Scientist: The target is the UPF0738 protein NG54_10850 from Heyndrickxia ginsengihumi, or possibly one domain of it: MRTKIMLNQSEVLENSLELYCDQPIAFSQLRPAGRMLVDSDECSFVYLTEDDKEYTYLYLPTEIWHDLQQALKHHKNVVAVSKNERLELLDFHEEMDYLISNIEGNSNYGEEFVAKVEAIFLAKTNE

The starting design is a minibinder of 77 residues: SIERLYLIVILTLLARKIAARLEGRSASGSVRVEGEENLVIRWTAEPAEKGRYRIVFTVENDGETQVVTRFVLARPQ

Backbone model:
């Protein structure tokens, strides 16, 4: 059985984006894997973390996507936080850029999911 | 049998690895997963539109077979 952690709350700070979970998490026991993927059924990005045995999946659901877009736009360091434990999400910007590019116009992800990603992360800057 | 999320992770990471190595060529292969004795993943990959590879996975697990297709960008670094 694999552990899923919902990072459903966030806060945009001057130099970082902090991501939070409703439950206490021992982030000091996890290592960032530097890889992300998509769970389109949950309409979520997923960041992989690991220990010596298995992956732990950090879900980034639509509730925080506006803050994710701000962090990408302003190059903020993205950090998962629980109590006093912090986990920097290594390679987050590179991985998100790859995923957004791979999702754009890619009907294999489903039209509704693709439209949501394009609307938030690829919105026109025609102003 | 293998959890679906874990299979998705395996196939996603494998697809990116394949796409990064083929340099525009078509190829095929197979892989087994440590700890999953009855799991065999066979794959074929060919170039597709917009810089993507079309990768078809045939996943055999305990006599059951499923086919999964992915379109992934070749990300060099």
């Amino acid at each position: 059985m694999r552990t899923k952690i919902m990072l459903n709350q966030s806060e945009v700070l001057e130099n970082s984006l902090e991501l939070y979970c409703d439950q206490p998490i021992a982030f000091s026991q996890l290592r960032p894997a530097g890889r992300m993927l998509v769970d389109s059924d949950e309409c979520s990005f997923v960041y992989l973390t690991e220990d010596d045995k298995e992956y732990t999946y950090l879900y980034l659901p639509t509730e925080i996507w506006h803050d994710l877009q701000q962090a990408l736009k302003h190059h903020k360091n993205v950090v998962a936080v629980s109590k006093n434990e912090r986990l920097e999400l290594l390679d987050f910007h590179e991985e998100m850029d790859y995923l957004i590019s791979n999702i754009e116009g890619n009907s294999n992800y489903g039209e509704e999911f693709v439209a949501k990603v394009e609307a938030i992360f690829l919105a026109k800057t025609n102003e | 049998s293998i959890e679906r999320l874990y299979l998705i992770v395996i196939l996603t990471l494998l697809a990116r690895k394949i796409a990064a190595r083929l340099e525009g060529r078509s190829a095929s292969g197979s892989v087994r997963v440590e700890g999953e004795e009855n799991l065999v993943i066979r794959w074929t990959a060919e170039p597709a539109e917009k810089g993507r590879y079309r990768i078809v996975f045939t996943v055999e697990n305990d006599g059951e077979t499923q086919v999964v297709t992915r379109f992934v960008l070749a990300r060099p670094q």

Where do they meet?

Colleague: The binder's first helix lies across target strands carrying Leu37, Leu48 and Tyr57, and reaches toward Glu95 and Tyr98 on a target helix. Its third and fourth strands and the following loop meet the target from Ser101 to Asn108. All structures and binding effects here are computed estimates, with no experimental test behind them.

Scientist: The first round swaps lysine 50 to glutamate, in a binder loop. What happens?

Colleague: It ranks level with the start, which stays the running best. Lys50 only grazes the target's Gly105, and glutamate makes no lasting contact, so the charge reversal seems to disturb little. Elsewhere, binder Glu3 gains a salt bridge to target Arg2.

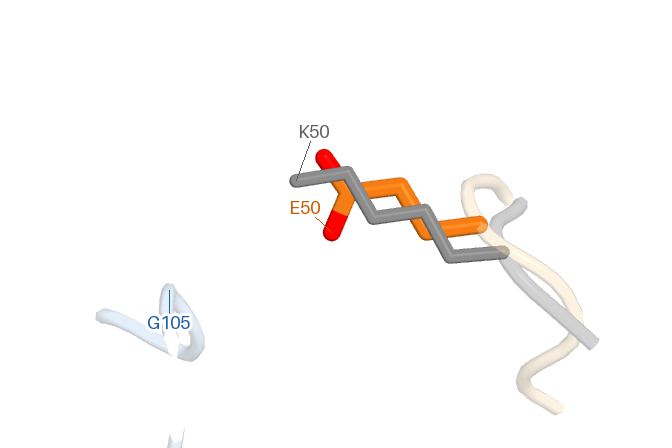
Lysine 50 to glutamate near Gly105, with the old side chain gray, the new one orange and the target's residues blue. Here and below, any dashes link polar atoms that lie close in one sampled model; the text follows the consensus of the predictions, so the two can differ.

Scientist: What about leucine 13 to phenylalanine in the first helix, with phenylalanine 71 to tyrosine in the fourth strand?

Colleague: The pair is predicted to bind better and becomes the running best. Leu13 rests against target Arg35, whereas the larger ring also reaches Leu37 and Leu48, plausibly burying more hydrophobic surface. Tyr71 keeps the contact with target Asn108 and the backbone hydrogen bond to Asn106, but loses the one to Asn102. Binder Arg4 gains a salt bridge to target Asp39, and binder Thr69 a backbone bond to Asn108. This round cannot divide the credit between the swaps.

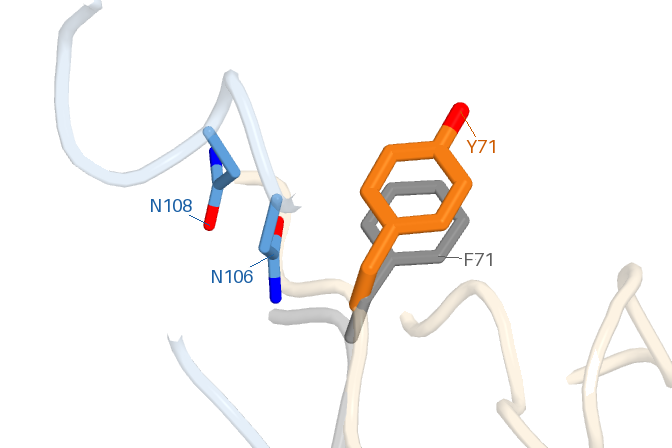
Phenylalanine 71 to tyrosine, with the target's Asn106 and Asn108.

Scientist: And leucine 73 to methionine, in the loop after that strand?

Colleague: It is predicted to be tolerated, with no gain, so leucine stays. Both residues lie against the target's Ser101 and Asn102 and form backbone hydrogen bonds to Tyr98 and Asn102. A flexible hydrophobic side chain of similar size apparently does the same job.

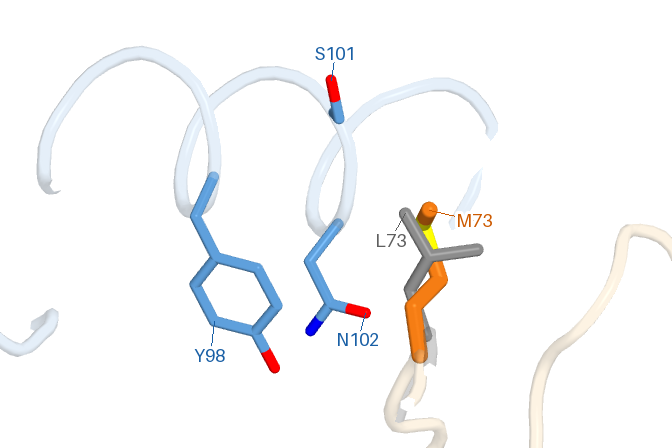
Leucine 73 to methionine, with the target's Tyr98, Ser101 and Asn102.

Scientist: How does tyrosine 71 to glutamate fare?

Colleague: Predicted binding is about the same, and Tyr71 remains. Glutamate gives up the ring's contact with target Asn108 but preserves the backbone hydrogen bond to Asn106. That suggests the main chain matters more here than the side chain.

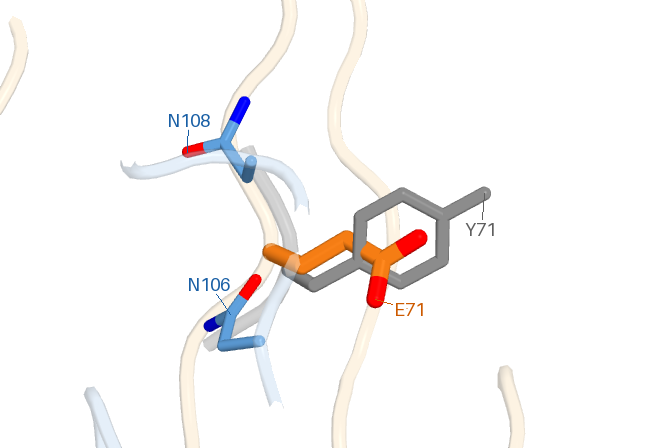
Tyrosine 71 to glutamate, with the target's Asn106 and Asn108.

Scientist: Back in the helix, what does phenylalanine 13 to valine do?

Colleague: It underperforms the running best in silico. The ring spans the target's Arg35, Leu37 and Leu48, while valine merely brushes Arg35. Binder Ile8 and Val9 pick up hydrophobic contacts, but these don't compensate. Valine is probably too short for this patch, and its branching also suits a helix less well. Phe13 stays.

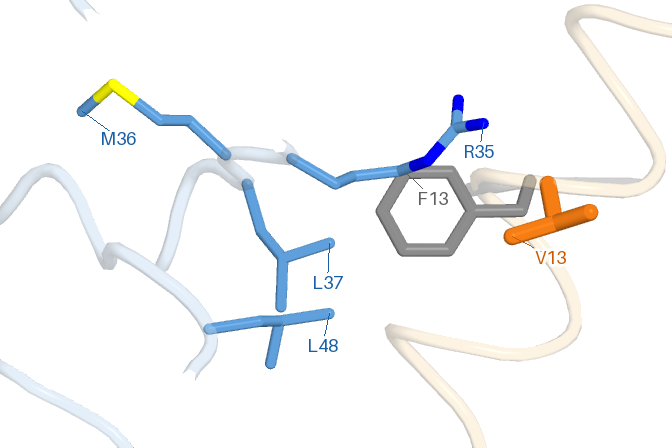
Phenylalanine 13 to valine, with the target's Arg35, Met36, Leu37 and Leu48.

Scientist: Then isoleucine 8 to leucine, in the same helix?

Colleague: That is predicted to be advantageous, and it joins Phe13 and Tyr71 in the running best. Isoleucine only skims the target's Leu37 and Val38, whereas leucine settles against Leu37 and Asp39. The two are the same size, so shape is the likely reason: leucine branches farther from the backbone, placing its bulk nearer the target strand.

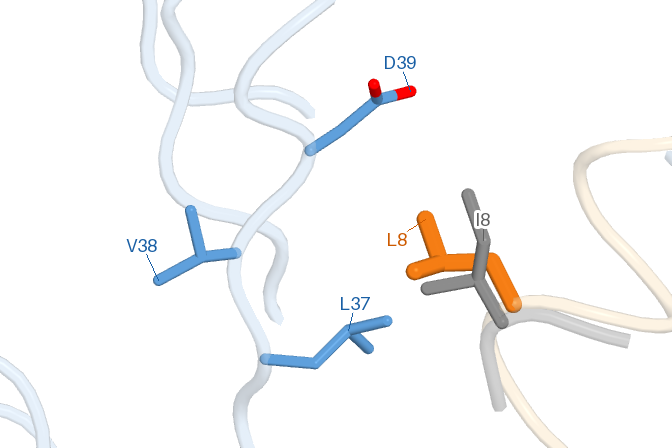
Isoleucine 8 to leucine, with the target's Leu37, Val38 and Asp39.

Scientist: What comes of threonine 12 to glutamine in the helix, plus arginine 52 to tyrosine in the third strand?

Colleague: Predicted binding is far weaker, and neither is kept. Arg52 hydrogen-bonds to the target backbone at Ser101, Asn102 and Glu104 and leans on Asn106. Tyrosine loses the Asn102 bond and the Asn106 contact, perhaps because a rigid ring with a hydroxyl cannot match arginine's spread of donors. Gln12 touches target Leu37 as threonine does, but binder Leu8 and Phe13 both lose contact with that residue. Either swap, or both, could be responsible.

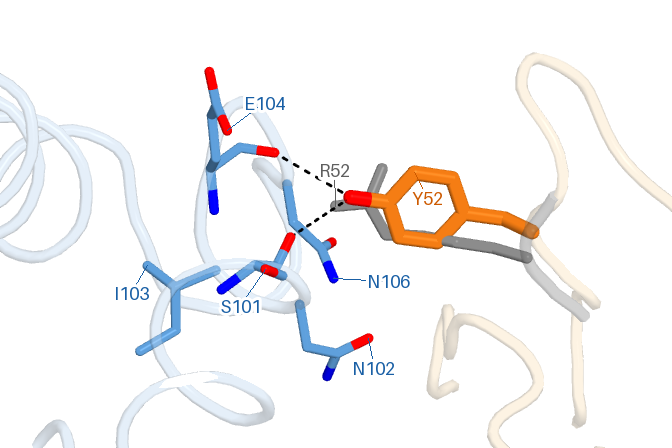
Arginine 52 to tyrosine, with the target's Ser101, Asn102, Glu104 and Asn106.

Scientist: How about glutamate 3 to aspartate, near the binder's N-terminus?

Colleague: It ranks neither higher nor lower and is not adopted. Glu3 hardly meets target Arg2, while aspartate forms a salt bridge with it. An ion pair at the rim probably competes with water and adds little.

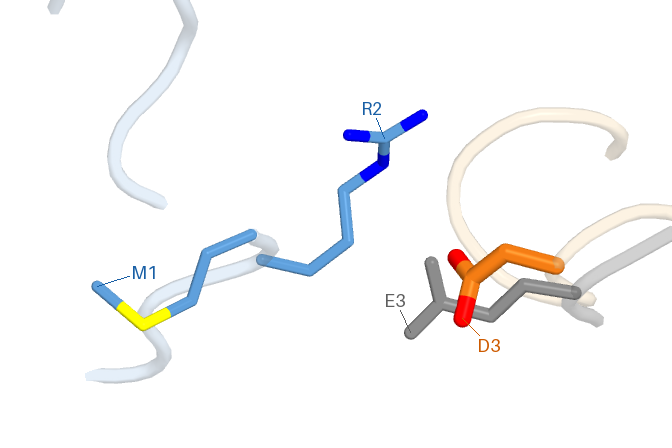
Glutamate 3 to aspartate, with the target's Met1 and Arg2.

Scientist: And glutamate 37 to proline, in a binder loop?

Colleague: The proline is predicted to be tolerated, leaving the running best unchanged. Neither residue has a stable contact with the target, and the loop seems to accept a stiffer backbone. Binder Leu5 and Val9 newly touch target Tyr59 and Leu48, respectively, without evident benefit.

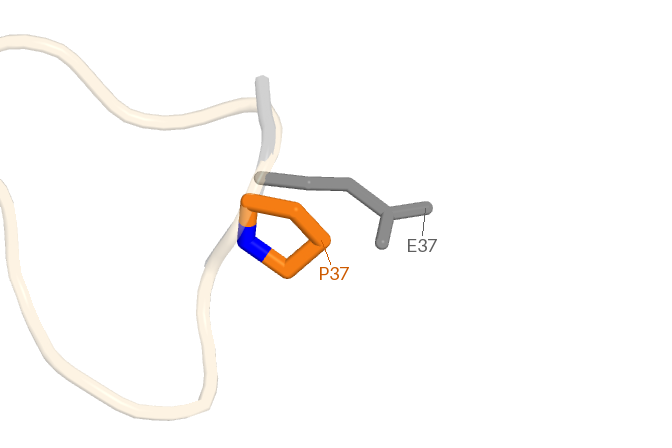
Glutamate 37 to proline, with no target residue close enough to be drawn.

Scientist: What does glutamine 66 to arginine do in the fourth strand?

Colleague: It performs on a par with the running best in silico, so glutamine stays. Neither side chain engages the target, which leaves the added positive charge without a partner there.

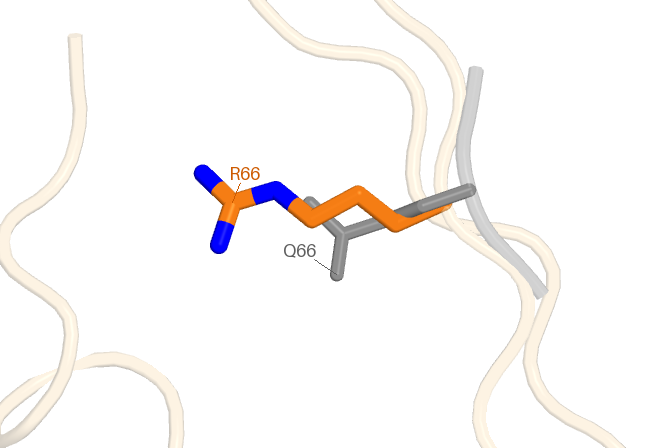
Glutamine 66 to arginine, with no target residue near enough to show.

Scientist: And arginine 21 to aspartate, farther along the first helix?

Colleague: Predicted binding is essentially unchanged, and the swap is set aside. Both residues stay clear of the target, so their charge probably matters little. Some helix contacts shift, including the loss of binder Phe13's contact with target Leu37, so that loss alone need not be costly.

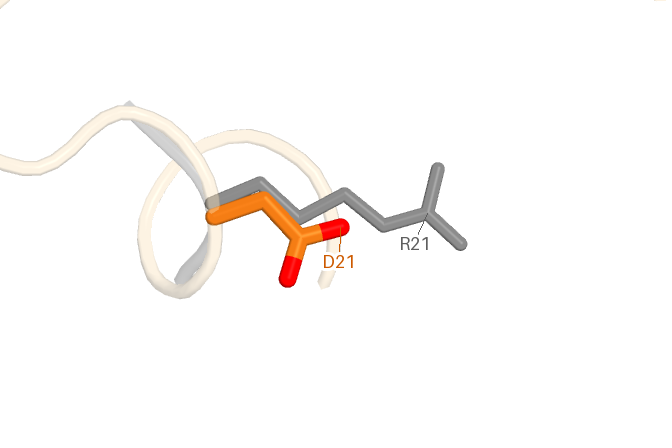
Arginine 21 to aspartate, with no target residue within drawing range.

Scientist: What about tyrosine 6 to glutamine, early in that helix?

Colleague: The two designs rank about equally, and tyrosine remains. Its ring lies against target Arg2, which glutamine scarcely reaches. Aromatic rings often pair well with arginine, but this peripheral contact looks dispensable.

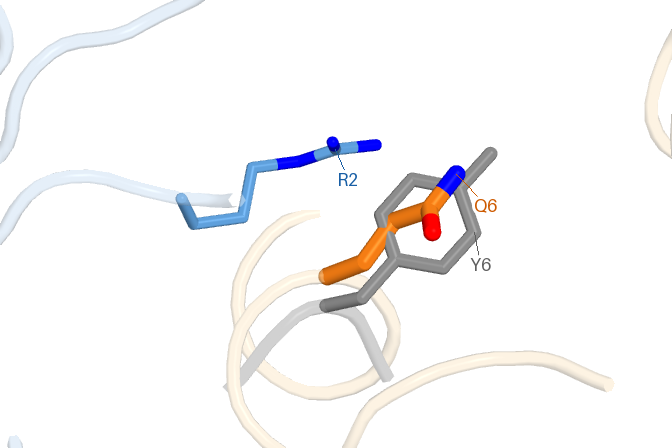
Tyrosine 6 to glutamine, with the target's Arg2.

Scientist: How does arginine 16 to isoleucine turn out, also in the helix?

Colleague: It is predicted to bind about as well, so Arg16 stays. Arginine hydrogen-bonds to the backbone of target Met36, forms a salt bridge with Glu95 and rests against Tyr98. Isoleucine keeps only the Tyr98 contact. Hydrophobic contact with that ring may make up for the lost polar bonds.

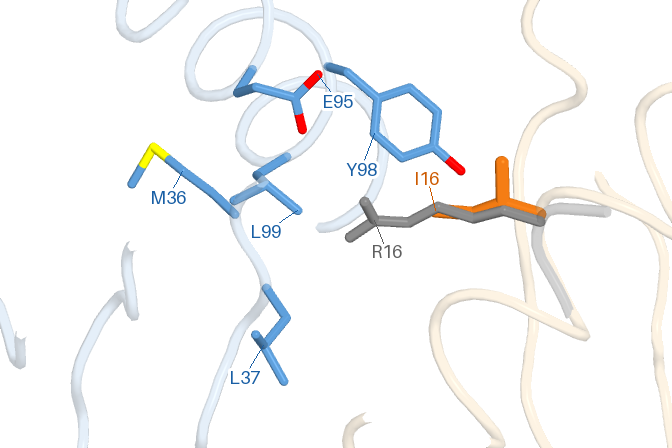
Arginine 16 to isoleucine, with the target's Met36, Glu95 and Tyr98.

Scientist: Suppose leucine 5 to tryptophan in the helix comes with leucine 73 to tyrosine?

Colleague: Together they are predicted to be severely damaging, and both are dropped. Leu5 sits against the target's Arg2, Lys4 and Tyr57. Tryptophan leaves Lys4 and spreads onto Leu37 and Asp39, while binder Arg4 loses its salt bridge to Asp39 and binder Leu8 its contact with Leu37. Tyr73 keeps its backbone bonds but leans on target Tyr98 instead of Ser101. The tryptophan may be crowding out its neighbors, though neither swap is seen alone.

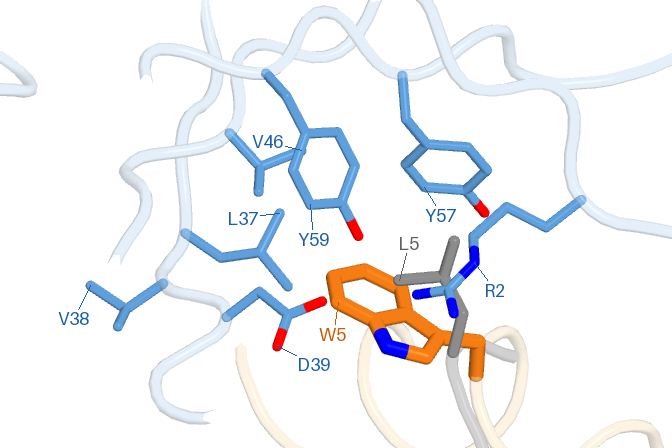
Leucine 5 to tryptophan, with the target's Arg2, Leu37, Asp39 and Tyr57.

Scientist: What happens with arginine 75 to histidine, in the binder's C-terminal loop?

Colleague: Histidine is predicted to be tolerated but is not carried forward. It retains arginine's contact with target Tyr98 and loses the salt bridge to Glu95. Binder Arg16 still pairs with Glu95, which may soften the loss.

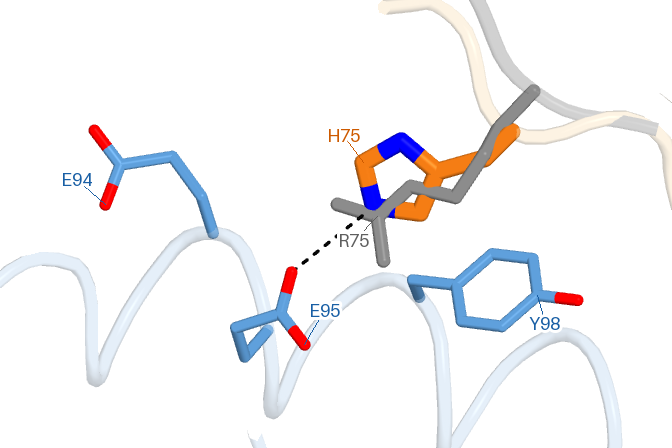
Arginine 75 to histidine, with the target's Glu94, Glu95 and Tyr98.

Scientist: And leucine 5 to methionine together with leucine 73 to methionine?

Colleague: They match the running best in silico without displacing it. Met5 keeps target Tyr57 and trades Arg2 and Lys4 for Tyr59. Met73 preserves leucine's contacts and also lies against target Tyr98. Both positions seem to accommodate a flexible, medium-sized hydrophobic side chain.

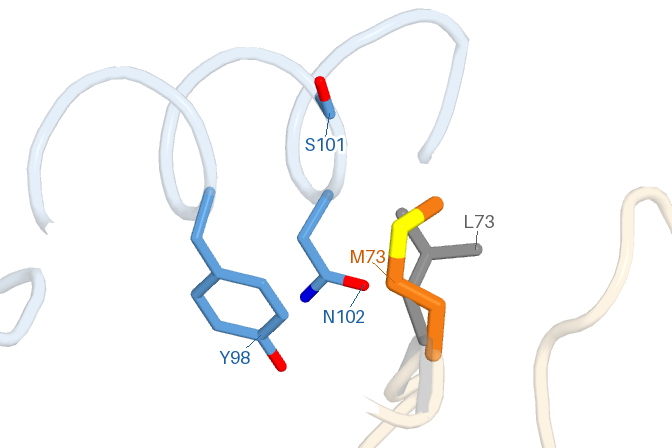
Leucine 73 to methionine, with the target's Tyr98, Ser101 and Asn102.

Scientist: What about arginine 16 to proline with arginine 75 to serine?

Colleague: That design ranks far lower and is discarded. Both salt bridges to target Glu95 vanish, as does the hydrogen bond to Met36. Pro16 still touches target Tyr98, but Ser75 only skims it. Each arginine can be replaced singly, so they may cover for each other. Proline could also distort the helix, since it lacks a backbone amide hydrogen. The round cannot separate these explanations.

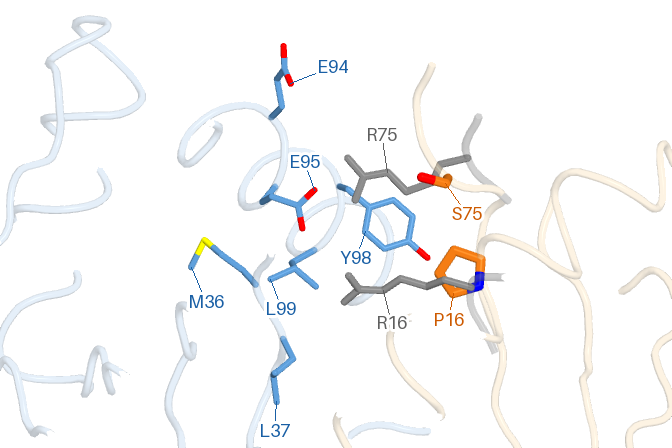
Arginine 16 to proline and arginine 75 to serine, with the target's Met36, Glu95 and Tyr98.

Scientist: And arginine 16 to lysine?

Colleague: It is predicted to bind worse, so arginine is retained. Lysine keeps the target's Glu95 and Tyr98 as partners but loses the bond to the Met36 backbone, and binder Phe13 slips off target Leu37. The contacts don't explain the outcome, since isoleucine also lacks that bond and other swaps lose the Phe13 contact without penalty.

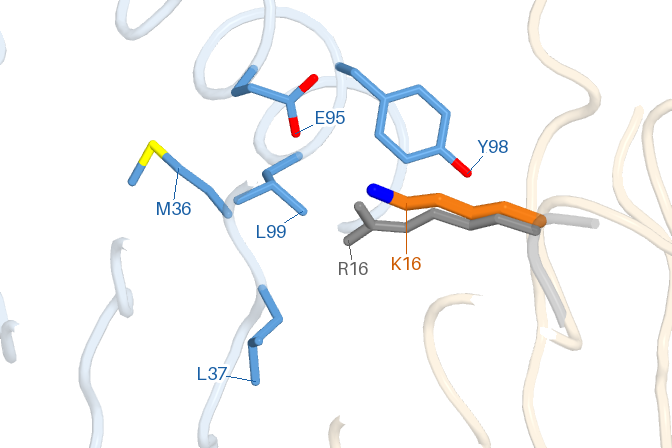
Arginine 16 to lysine, with the target's Met36, Glu95 and Tyr98.

Scientist: How do threonine 12 to glutamate and phenylalanine 13 to alanine fare together?

Colleague: Predicted binding is weaker, and neither is adopted. Alanine gives up the ring's contacts with target Arg35, Leu37 and Leu48. Threonine rests against Leu37, whereas glutamate only brushes the target's Met36, Leu37, Tyr98 and Leu99, a largely nonpolar setting for a charge. The valine result suggests that shrinking position 13 contributes, but glutamate's share is unknown.

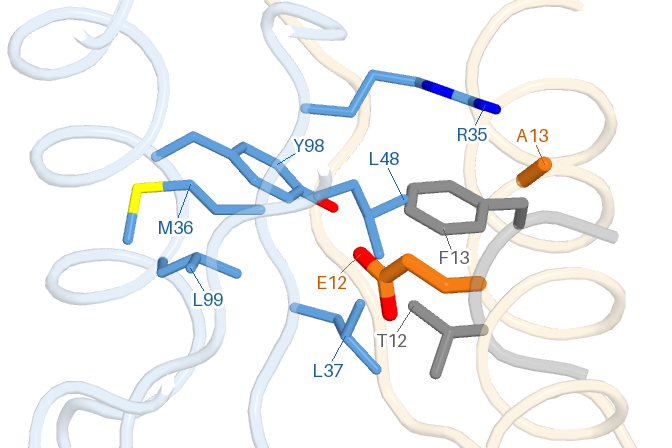
Threonine 12 to glutamate and phenylalanine 13 to alanine, with the target's Arg35, Leu37, Leu48 and Tyr98.

Scientist: Which design comes out best overall?

Colleague: The one with isoleucine 8 to leucine, leucine 13 to phenylalanine and phenylalanine 71 to tyrosine. It ranks far higher than the start, and its interface is predicted with confidence: SIERLYLLVILTFLARKIAARLEGRSASGSVRVEGEENLVIRWTAEPAEKGRYRIVFTVENDGETQVVTRYVLARPQ

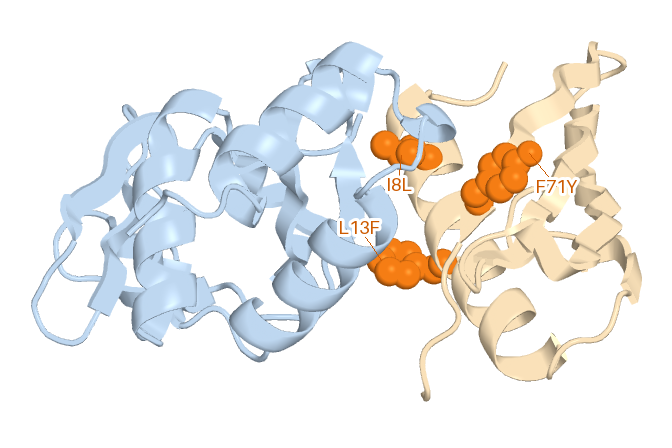
The whole final complex, with the target pale blue, the binder pale orange and side chains that differ from the start as orange spheres.

Scientist: So what does this target want from a binder?

Colleague: The predictions favor a well-fitted hydrophobic helix face over the target's Leu37, Leu48 and Tyr57. On the binder, that means leucine at 8, a large ring such as phenylalanine at 13, and leucine or methionine at 5, with Val9 and Thr12 alongside. Binder Arg4 pairs with target Asp39 and Asp41, while Arg16 and Arg75 meet Glu95 and Tyr98. Isoleucine at 16 or histidine at 75 also serves.

The other half of the modeled interface depends largely on backbone hydrogen bonds. Binder Arg52 reaches the target's main chain around Asn102, and binder positions 69, 71 and 73 bond along the stretch from Tyr98 to Asn108. Position 71 accepts tyrosine or glutamate, and 73 leucine or methionine.

The predictions argue against a small residue at 13 or lysine at 16. They also disfavor Gln12 with Tyr52, Trp5 with Tyr73, and Pro16 with Ser75, though only as pairs. Changing charges at the rim or away from the target brings no predicted gain.